# Nanobody substitutions against a GIY-YIG domain protein

The target is a GIY-YIG domain-containing protein from Candidatus Marinimicrobia, and the sequence used here may be a single domain of it.

Target sequence: MKQGVVYILECSNGSFYTGVTNNLEERLNLHQRGLASKFTAGHRPVKLVWNSDEMNIDDTILLEKQIKGWRGEKKLALINEEYEKLPELARRYSFKNLNLSS

Starting nanobody (VHH): QVQLQESGGGLVQAGGSLRLSCKASGIILSDYETTWYRQAPGKERELVALINREGDGNTVDSVKGRFTISRDNVQNTVYLEMNNLKPEDTAVYYCNAKSLLGLENYWGQGTQVTVSS

This is the structural model for those sequences.
Amino acid sequence: MKQGVVYILECSNGSFYTGVTNNLEERLNLHQRGLASKFTAGHRPVKLVWNSDEMNIDDTILLEKQIKGWRGEKKLALINEEYEKLPELARRYSFKNLNLSS
Amino acid sequence: QVQLQESGGGLVQAGGSLRLSCKASGIILSDYETTWYRQAPGKERELVALINREGDGNTVDSVKGRFTISRDNVQNTVYLEMNNLKPEDTAVYYCNAKSLLGLENYWGQGTQVTVSS
Repeated sequence: MKQGVVYILECSNGSFYTGVTNNLEERLNLHQRGLASKFTAGHRPVKLVWNSDEMNIDDTILLEKQIKGWRGEKKLALINEEYEKLPELARRYSFKNLNLSS
Repeated sequence: QVQLQESGGGLVQAGGSLRLSCKASGIILSDYETTWYRQAPGKERELVALINREGDGNTVDSVKGRFTISRDNVQNTVYLEMNNLKPEDTAVYYCNAKSLLGLENYWGQGTQVTVSS
């Protein structure tokens, strides 16, 4: 089964970048080298602040698109793993193996 | 059938310019992350430039300011504009198109760039 991961980077200016990958370590290296995106290249260093479990490709793409459309408060809730504030995710996606405080 | 065809290589004097093209058939390059790699004899293939699906083009530090990657969505072609060429830029240049999650990975056959002093 082919799998993907959604991730969020915090940029040096405090903004967030959302992306998808099948190899998180490799993708982070590209961002730190300024190769992956003009946005993150201009606001390095970047820091991984959240990532999903591995998911099927279709769900990975849908989740990335959903998160990109969110305002900062919903992104912060996700980064802080406050999944009770994000019921639309709990019904659709499983976040097994995430480090939850409950 | 997916095919990437590089062109535009050749022999050029140091300080000169070349524009490489990577024309695709069978895929739409704006759905892919396109990378130029180069490989000199006896060396490992190295990444030179990357343009993402959104059209953000970036180059590695060793060629920054001299090379520019771009994409023409109408012609379905990615370019590498190379200026102020140096003998150390001599290599076979390869175009690579990779889908967002890496499931599709296509390579061209390469085009030789030779920079003489």

Numbering runs sequentially along each chain, without an antibody scheme. All structures are models, and each substitution's effect on binding is computed, not measured.

One part of the target site brings together Lys2, Gln3, Val20, Thr21, Asn22 and the helical residues Ile57 and Ile61. Another runs from the helix carrying Glu26, Arg27 and Leu30, through the Gly34 to Ser37 loop, to Lys38.

The starting binder meets the first part with CDR3 residues Leu100, Leu101 and Leu103. It meets the second with Glu33 in CDR1, Asn52, Asp56 and Asn58 in CDR2, and framework residues Leu47 and Val60. Each mutant is built on and compared with the parent sequence, meaning the best design so far.

## L103I

L103I in CDR3 is evaluated for its effect on binding, and the computed call is neutral. Isoleucine rests against target Lys2 and Ile57 just as leucine does, so moving the branch point seems to change little. The parent sequence keeps Leu103.

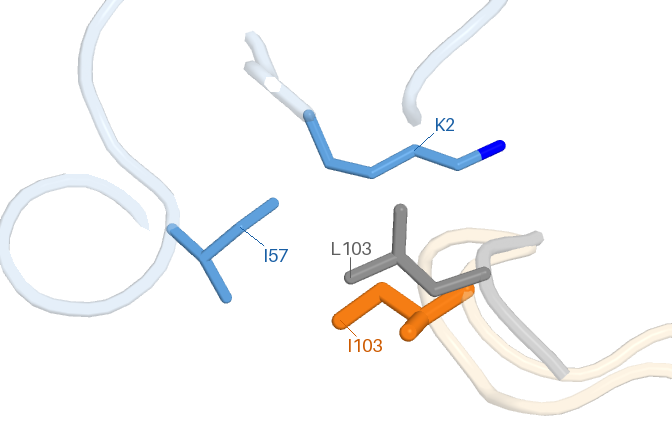
L103I is shown with the old side chain in gray, the new one in orange, and target Lys2 and Ile57 in blue. Each close-up shows one of several predicted models, with close polar atoms joined by dashes; some don't hold up in repeat predictions, and the text doesn't count them.

## E33F and D56E

Following E33F in CDR1 and D56E in CDR2, the complex is predicted to be less stable. In the parent sequence, Glu33 forms a salt bridge with target Arg27 and Asp56 lies against target Lys38. The mutant cannot be placed reliably. Phenylalanine could not keep the salt bridge, but either substitution may be responsible, and both are dropped.

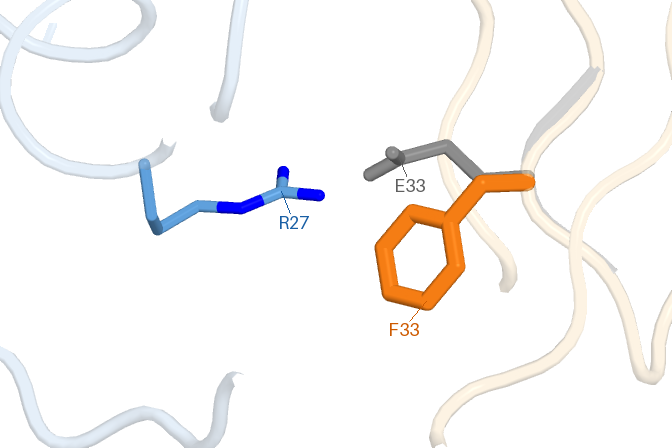
E33F is overlaid on the parent pose beside target Arg27.

## D56Q

Comment on D56Q: seems to hurt predicted binding. This replaces the short acid beside target Lys38 with a longer, neutral amide, which may forfeit an electrostatic attraction. The mutant's position is too uncertain for contacts to confirm this. Asp56 stays.

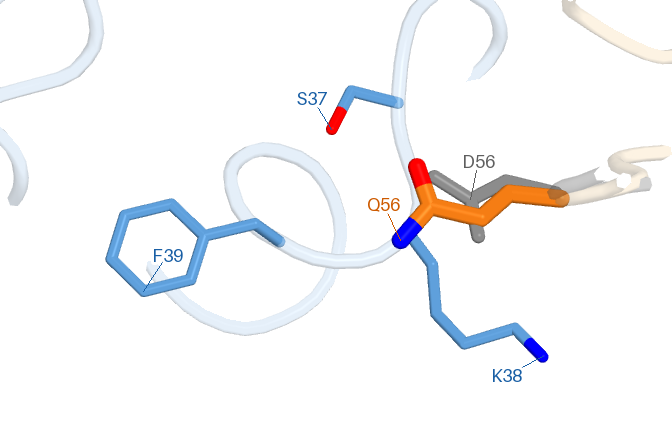
D56Q is overlaid on the parent pose near target Ser37, Lys38 and Phe39.

## L103W

For L103W, the computed call on binding is strongly favorable. Tryptophan keeps leucine's contacts with target Lys2 and Ile57, reaches Gln3 and Asn22, and hydrogen-bonds to the Gln3 backbone. Nearby, binder Leu101 gains a backbone-to-backbone hydrogen bond with target Asn22 and contact with Ile61.

The indole offers both a broad surface and a hydrogen-bond donor, which probably suits this partly polar patch and helps seat CDR3. Trp103 enters the parent sequence.

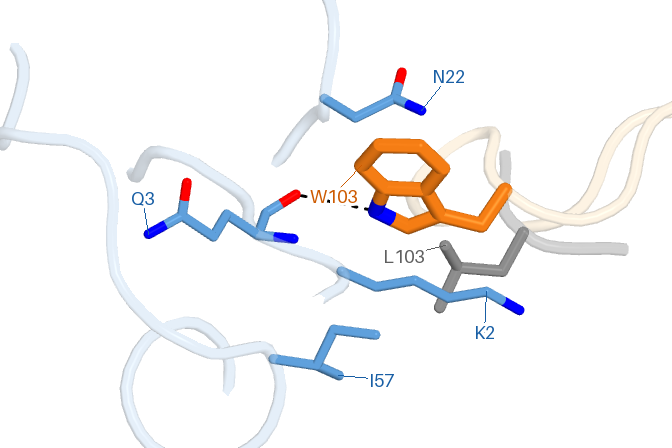
L103W is shown with target Lys2, Gln3, Asn22 and Ile57.

## L100F

Following L100F in CDR3, the modelled complex is much less stable. Both side chains contact target Val20, but in the mutant, binder Trp103 loses contact with target Ile57. The larger, rigid ring may shift the loop without finding a new partner. Leu100 is retained.

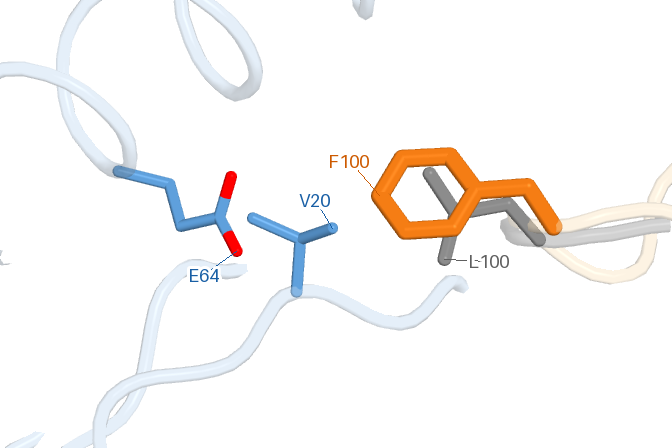
L100F is shown with target Val20 and Glu64.

## E33D and T59I

Comment on E33D in CDR1 with T59I in CDR2: the pair seems to weaken predicted binding. Asp33 still forms the salt bridge with target Arg27, and binder residue 59 only grazes target Leu35 in either form. The contacts do not explain the decline, and neither substitution is kept.

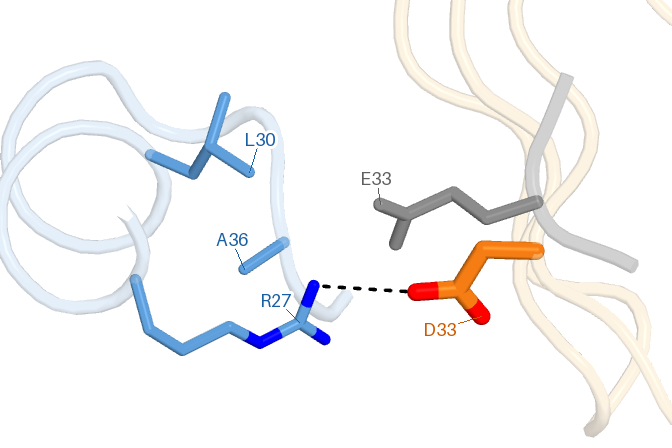
E33D is shown with target Arg27, Leu30 and Ala36.

## L101F

L101F in CDR3 is assessed, and the prediction for binding is strongly unfavorable. Phenylalanine keeps contact with target Val20, Ile57 and Ile61 but trades Thr21 for Thr60. The backbone-to-backbone hydrogen bond with target Asn22 disappears, although another bond to that residue survives and binder Asn58 picks up target Gly34. The ring may be too bulky to let the backbone sit as before. Leu101 stays.

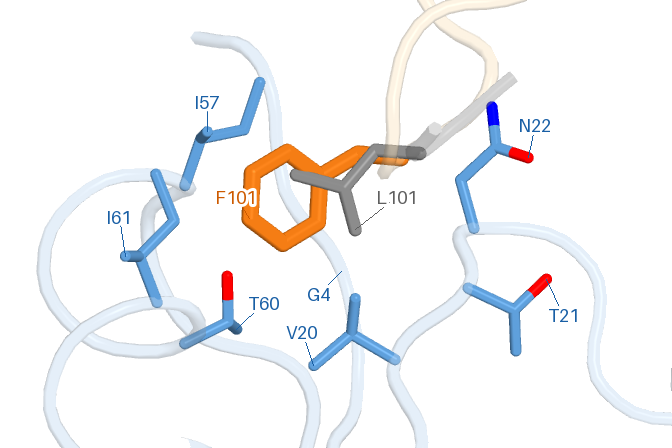
L101F is shown among target residues including Val20, Thr21, Asn22, Ile57, Thr60 and Ile61.

## L50A

Following L50A in CDR2, the complex is expected to be far less stable. Leu50 lies against target Leu30 in the parent sequence, while the mutant has no dependable binding geometry. Trimming to a methyl group plausibly leaves a gap in the hydrophobic packing. The substitution is discarded.

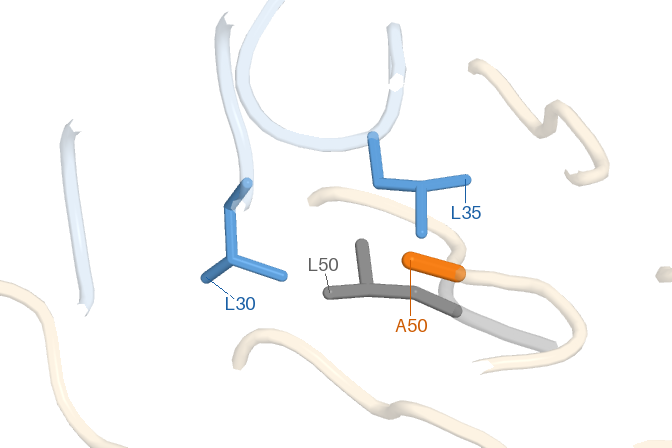
L50A is shown with target Leu30 and Leu35.

## K98L

Comment on K98L in CDR3: seems not to matter for predicted binding. Lysine's salt bridge with target Glu26 is lost, and leucine only brushes target Arg27. That charge pair may earn little more than it costs to pull the charges from water. With no clear gain, Lys98 remains.

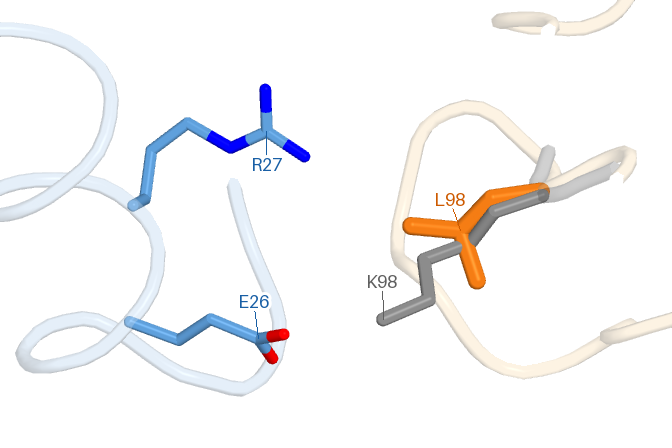
K98L is shown with target Glu26 and Arg27.

## L50Y

The computed call on L50Y is strongly unfavorable for binding. No trustworthy placement emerges, so the fate of the contact with target Leu30 is unknown. Taken with L50A, this suggests that the position suits a medium-sized aliphatic group, with alanine too small and tyrosine too bulky or polar. The parent sequence is unchanged.

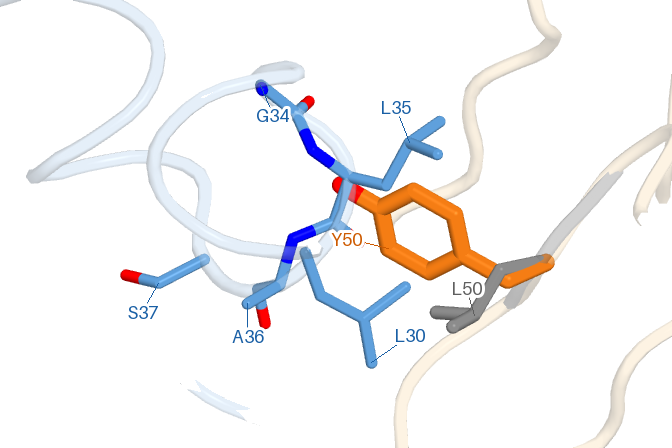
L50Y is overlaid on the parent pose near target Leu30 and Gly34 to Ser37.

## N58M

Following N58M in CDR2, the complex is predicted to be more stable. In the current parent sequence Asn58 contacts target Leu35, whereas methionine lies along Leu35, Ala36 and Ser37. Its longer, flexible, nonpolar side chain probably follows the loop surface more closely. Met58 is carried forward with Trp103.

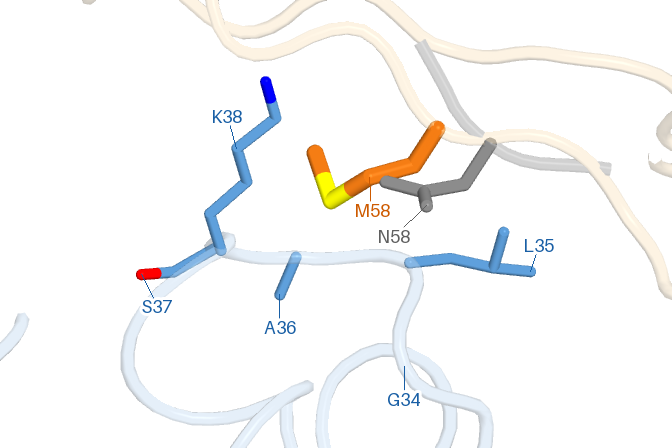
N58M is shown with target Gly34 to Lys38.

## E33P and G102A

Comment on E33P in CDR1 with G102A in CDR3: the pair seems to hurt predicted binding badly. In the parent sequence, Glu33 pairs with target Arg27 and Gly102 sits at the edge of contact with target Asn22. How the mutant would sit on the target is unclear. Proline removes the charge, and both substitutions restrict the backbone, so either could be at fault. Neither is adopted.

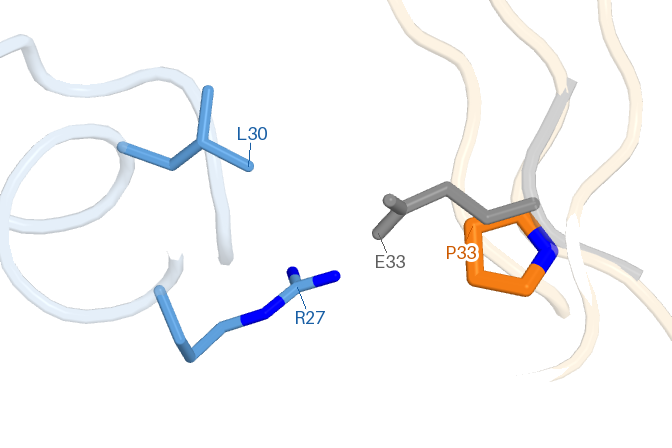
E33P is overlaid on the parent pose near target Arg27 and Leu30.

## D56S

D56S is evaluated for its effect on binding, and the computed call is strongly unfavorable. Serine still touches target Lys38, but the negative charge is gone, and binder Asn52 loses its hydrogen bond to the backbone of target Ala36. Aspartate may both complement the lysine and hold CDR2 in shape, which would also fit D56Q. Asp56 is kept.

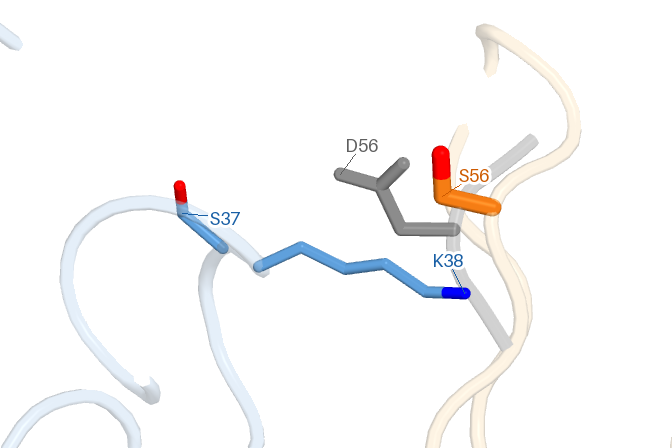
D56S is shown with target Ser37 and Lys38.

## W103L

Following W103L, the modelled complex is much less stable. Returning to leucine keeps the contacts with target Lys2 and Ile57 but gives up those with Gln3 and Asn22, including the hydrogen bond to the Gln3 backbone. Binder Leu101 also loses its backbone-to-backbone bond with target Asn22. This largely mirrors L103W and suggests that the indole still matters with Met58 present. Trp103 stays.

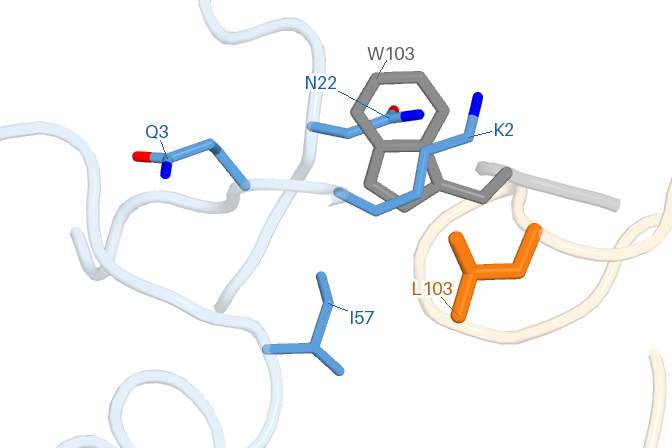
W103L is shown with target Lys2, Gln3, Asn22 and Ile57.

## E33Y and L50V

Comment on E33Y with L50V: the pair seems to weaken predicted binding sharply. Tyr33 leans on target Arg27 and hydrogen-bonds to it, but cannot make the salt bridge. Val50 rests against target Leu35, which Leu50 only skims in the current parent sequence. Binder Asn52 again loses its bond to the backbone of target Ala36. The two lost polar interactions are a plausible cause, although this mutant does not separate the substitutions. The parent sequence is unchanged.

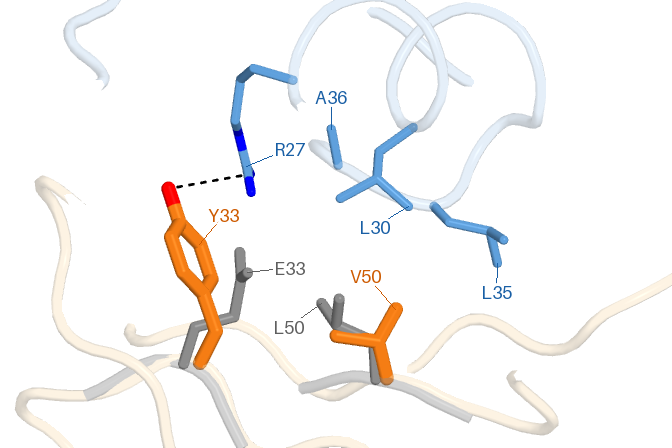
E33Y and L50V are shown with target Arg27, Leu30, Leu35 and Ala36.

## L50V and G57D

For L50V with G57D, both in CDR2, the computed call on binding is favorable. Binder residue 50 has only marginal contact with target Leu35 before and after. Gly57 hardly reaches target Lys38, whereas Asp57 forms a salt bridge with it, placing a second acid beside the lysine.

The new charge pair is the visible difference, but neither substitution is tested alone, so the gain belongs to the two together. Valine is at least tolerated here, which hints that E33Y was the problem in the preceding mutant. Val50 and Asp57 join the parent sequence.

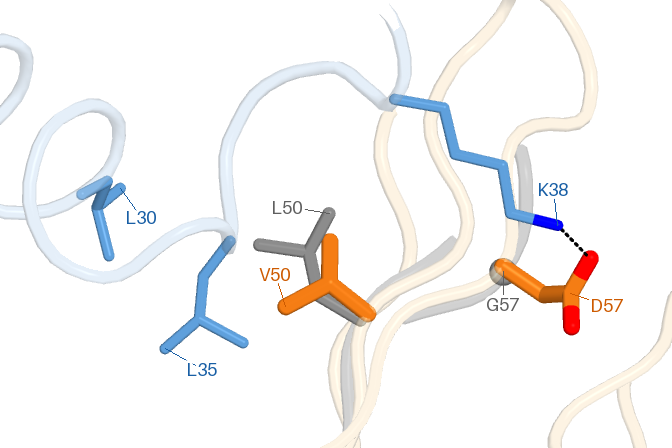
G57D and L50V are shown with target Leu30, Leu35 and Lys38.

## E33V

Following E33V, the complex is expected to be far less stable. The salt bridge with target Arg27 disappears, and valine finds no lasting partner on the target. Because position 33 changes alone here, the loss can be assigned to it. A short, nonpolar side chain probably lacks both the reach and the charge to engage the arginine. Glu33 is retained.

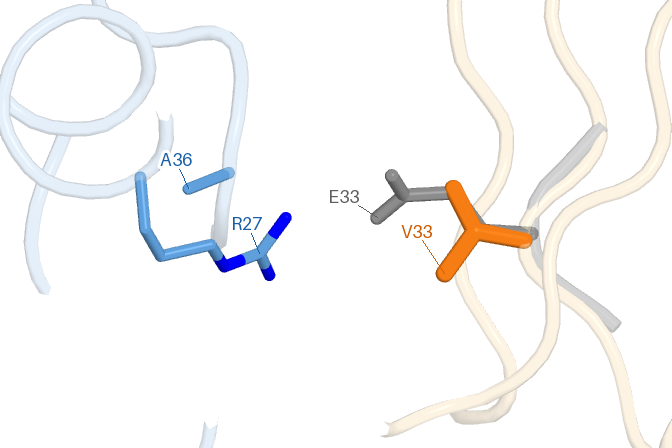
E33V is shown with target Arg27 and Ala36.

## D56P

Comment on D56P: seems to do great harm to predicted binding. In the current parent sequence, Asp56 both lies against target Lys38 and hydrogen-bonds to its backbone. Proline keeps only the packing, and binder Asn52 loses its bond to the backbone of target Ala36, as it does with D56S. Aspartate appears to support a small hydrogen-bond network that a rigid, nonpolar ring cannot maintain. Asp56 stays.

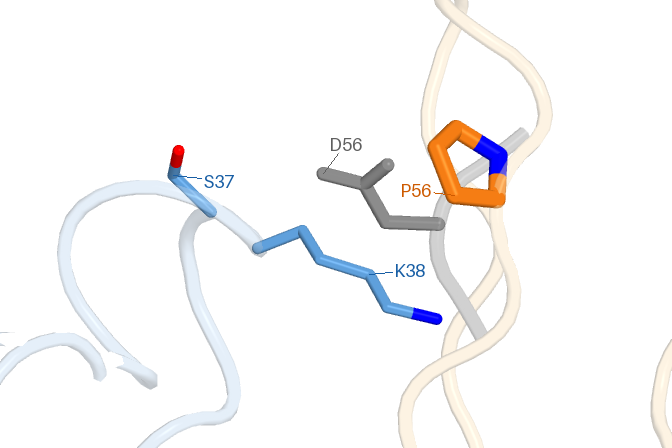
D56P is shown with target Ser37 and Lys38.

## The resulting design

The best design carries L50V, G57D, N58M and L103W. It is predicted to bind far better than the starting nanobody, and its interface is modelled with confidence.

Final sequence: QVQLQESGGGLVQAGGSLRLSCKASGIILSDYETTWYRQAPGKERELVAVINREGDDMTVDSVKGRFTISRDNVQNTVYLEMNNLKPEDTAVYYCNAKSLLGWENYWGQGTQVTVSS

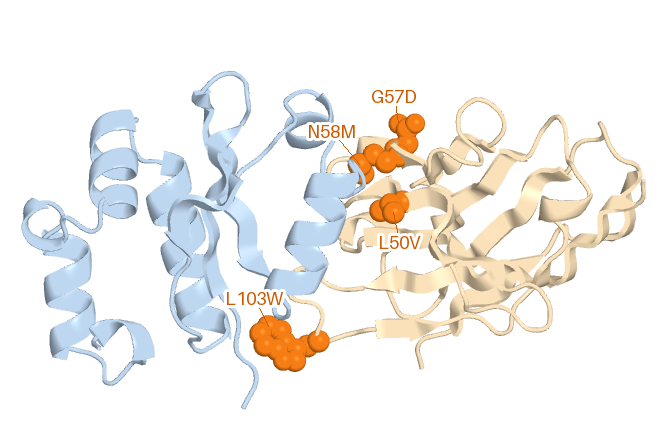
The whole final complex is shown with the target in pale blue, the binder in pale orange, and the side chains that differ from the start as orange spheres.

## What this target wants from a binder

In CDR3, the predictions favor tryptophan at position 103, spanning target Lys2, Gln3, Asn22 and Ile57. Its hydrogen bond to Gln3 is not seen in the final model, so the breadth of the ring may matter more than that bond. Leucine is preferred to phenylalanine at both 100 and 101, where the two side chains cover target Val20 and the backbone of 101 pairs with that of target Asn22.

Across the rest of the site, the predictions favor acids facing the target's basic residues: Glu33 for target Arg27, and Asp56 and Asp57 for target Lys38, with Asp57 tested only alongside Val50. They also favor nonpolar cover for target Leu35, supplied by binder Met58, Leu47 and Val60, and a medium-sized aliphatic residue, leucine or valine, at position 50. The salt bridge from binder Lys98 appears dispensable.

The models disfavor removing the acid at 33 or 56, placing alanine or tyrosine at 50, and returning 103 to leucine. Even swapping one acid for the other at 33 or 56 fares worse, though each swap comes with a second substitution. Loss of the hydrogen bond from binder Asn52 to the backbone of target Ala36 repeatedly accompanies a large predicted decline, so the favored designs leave it intact.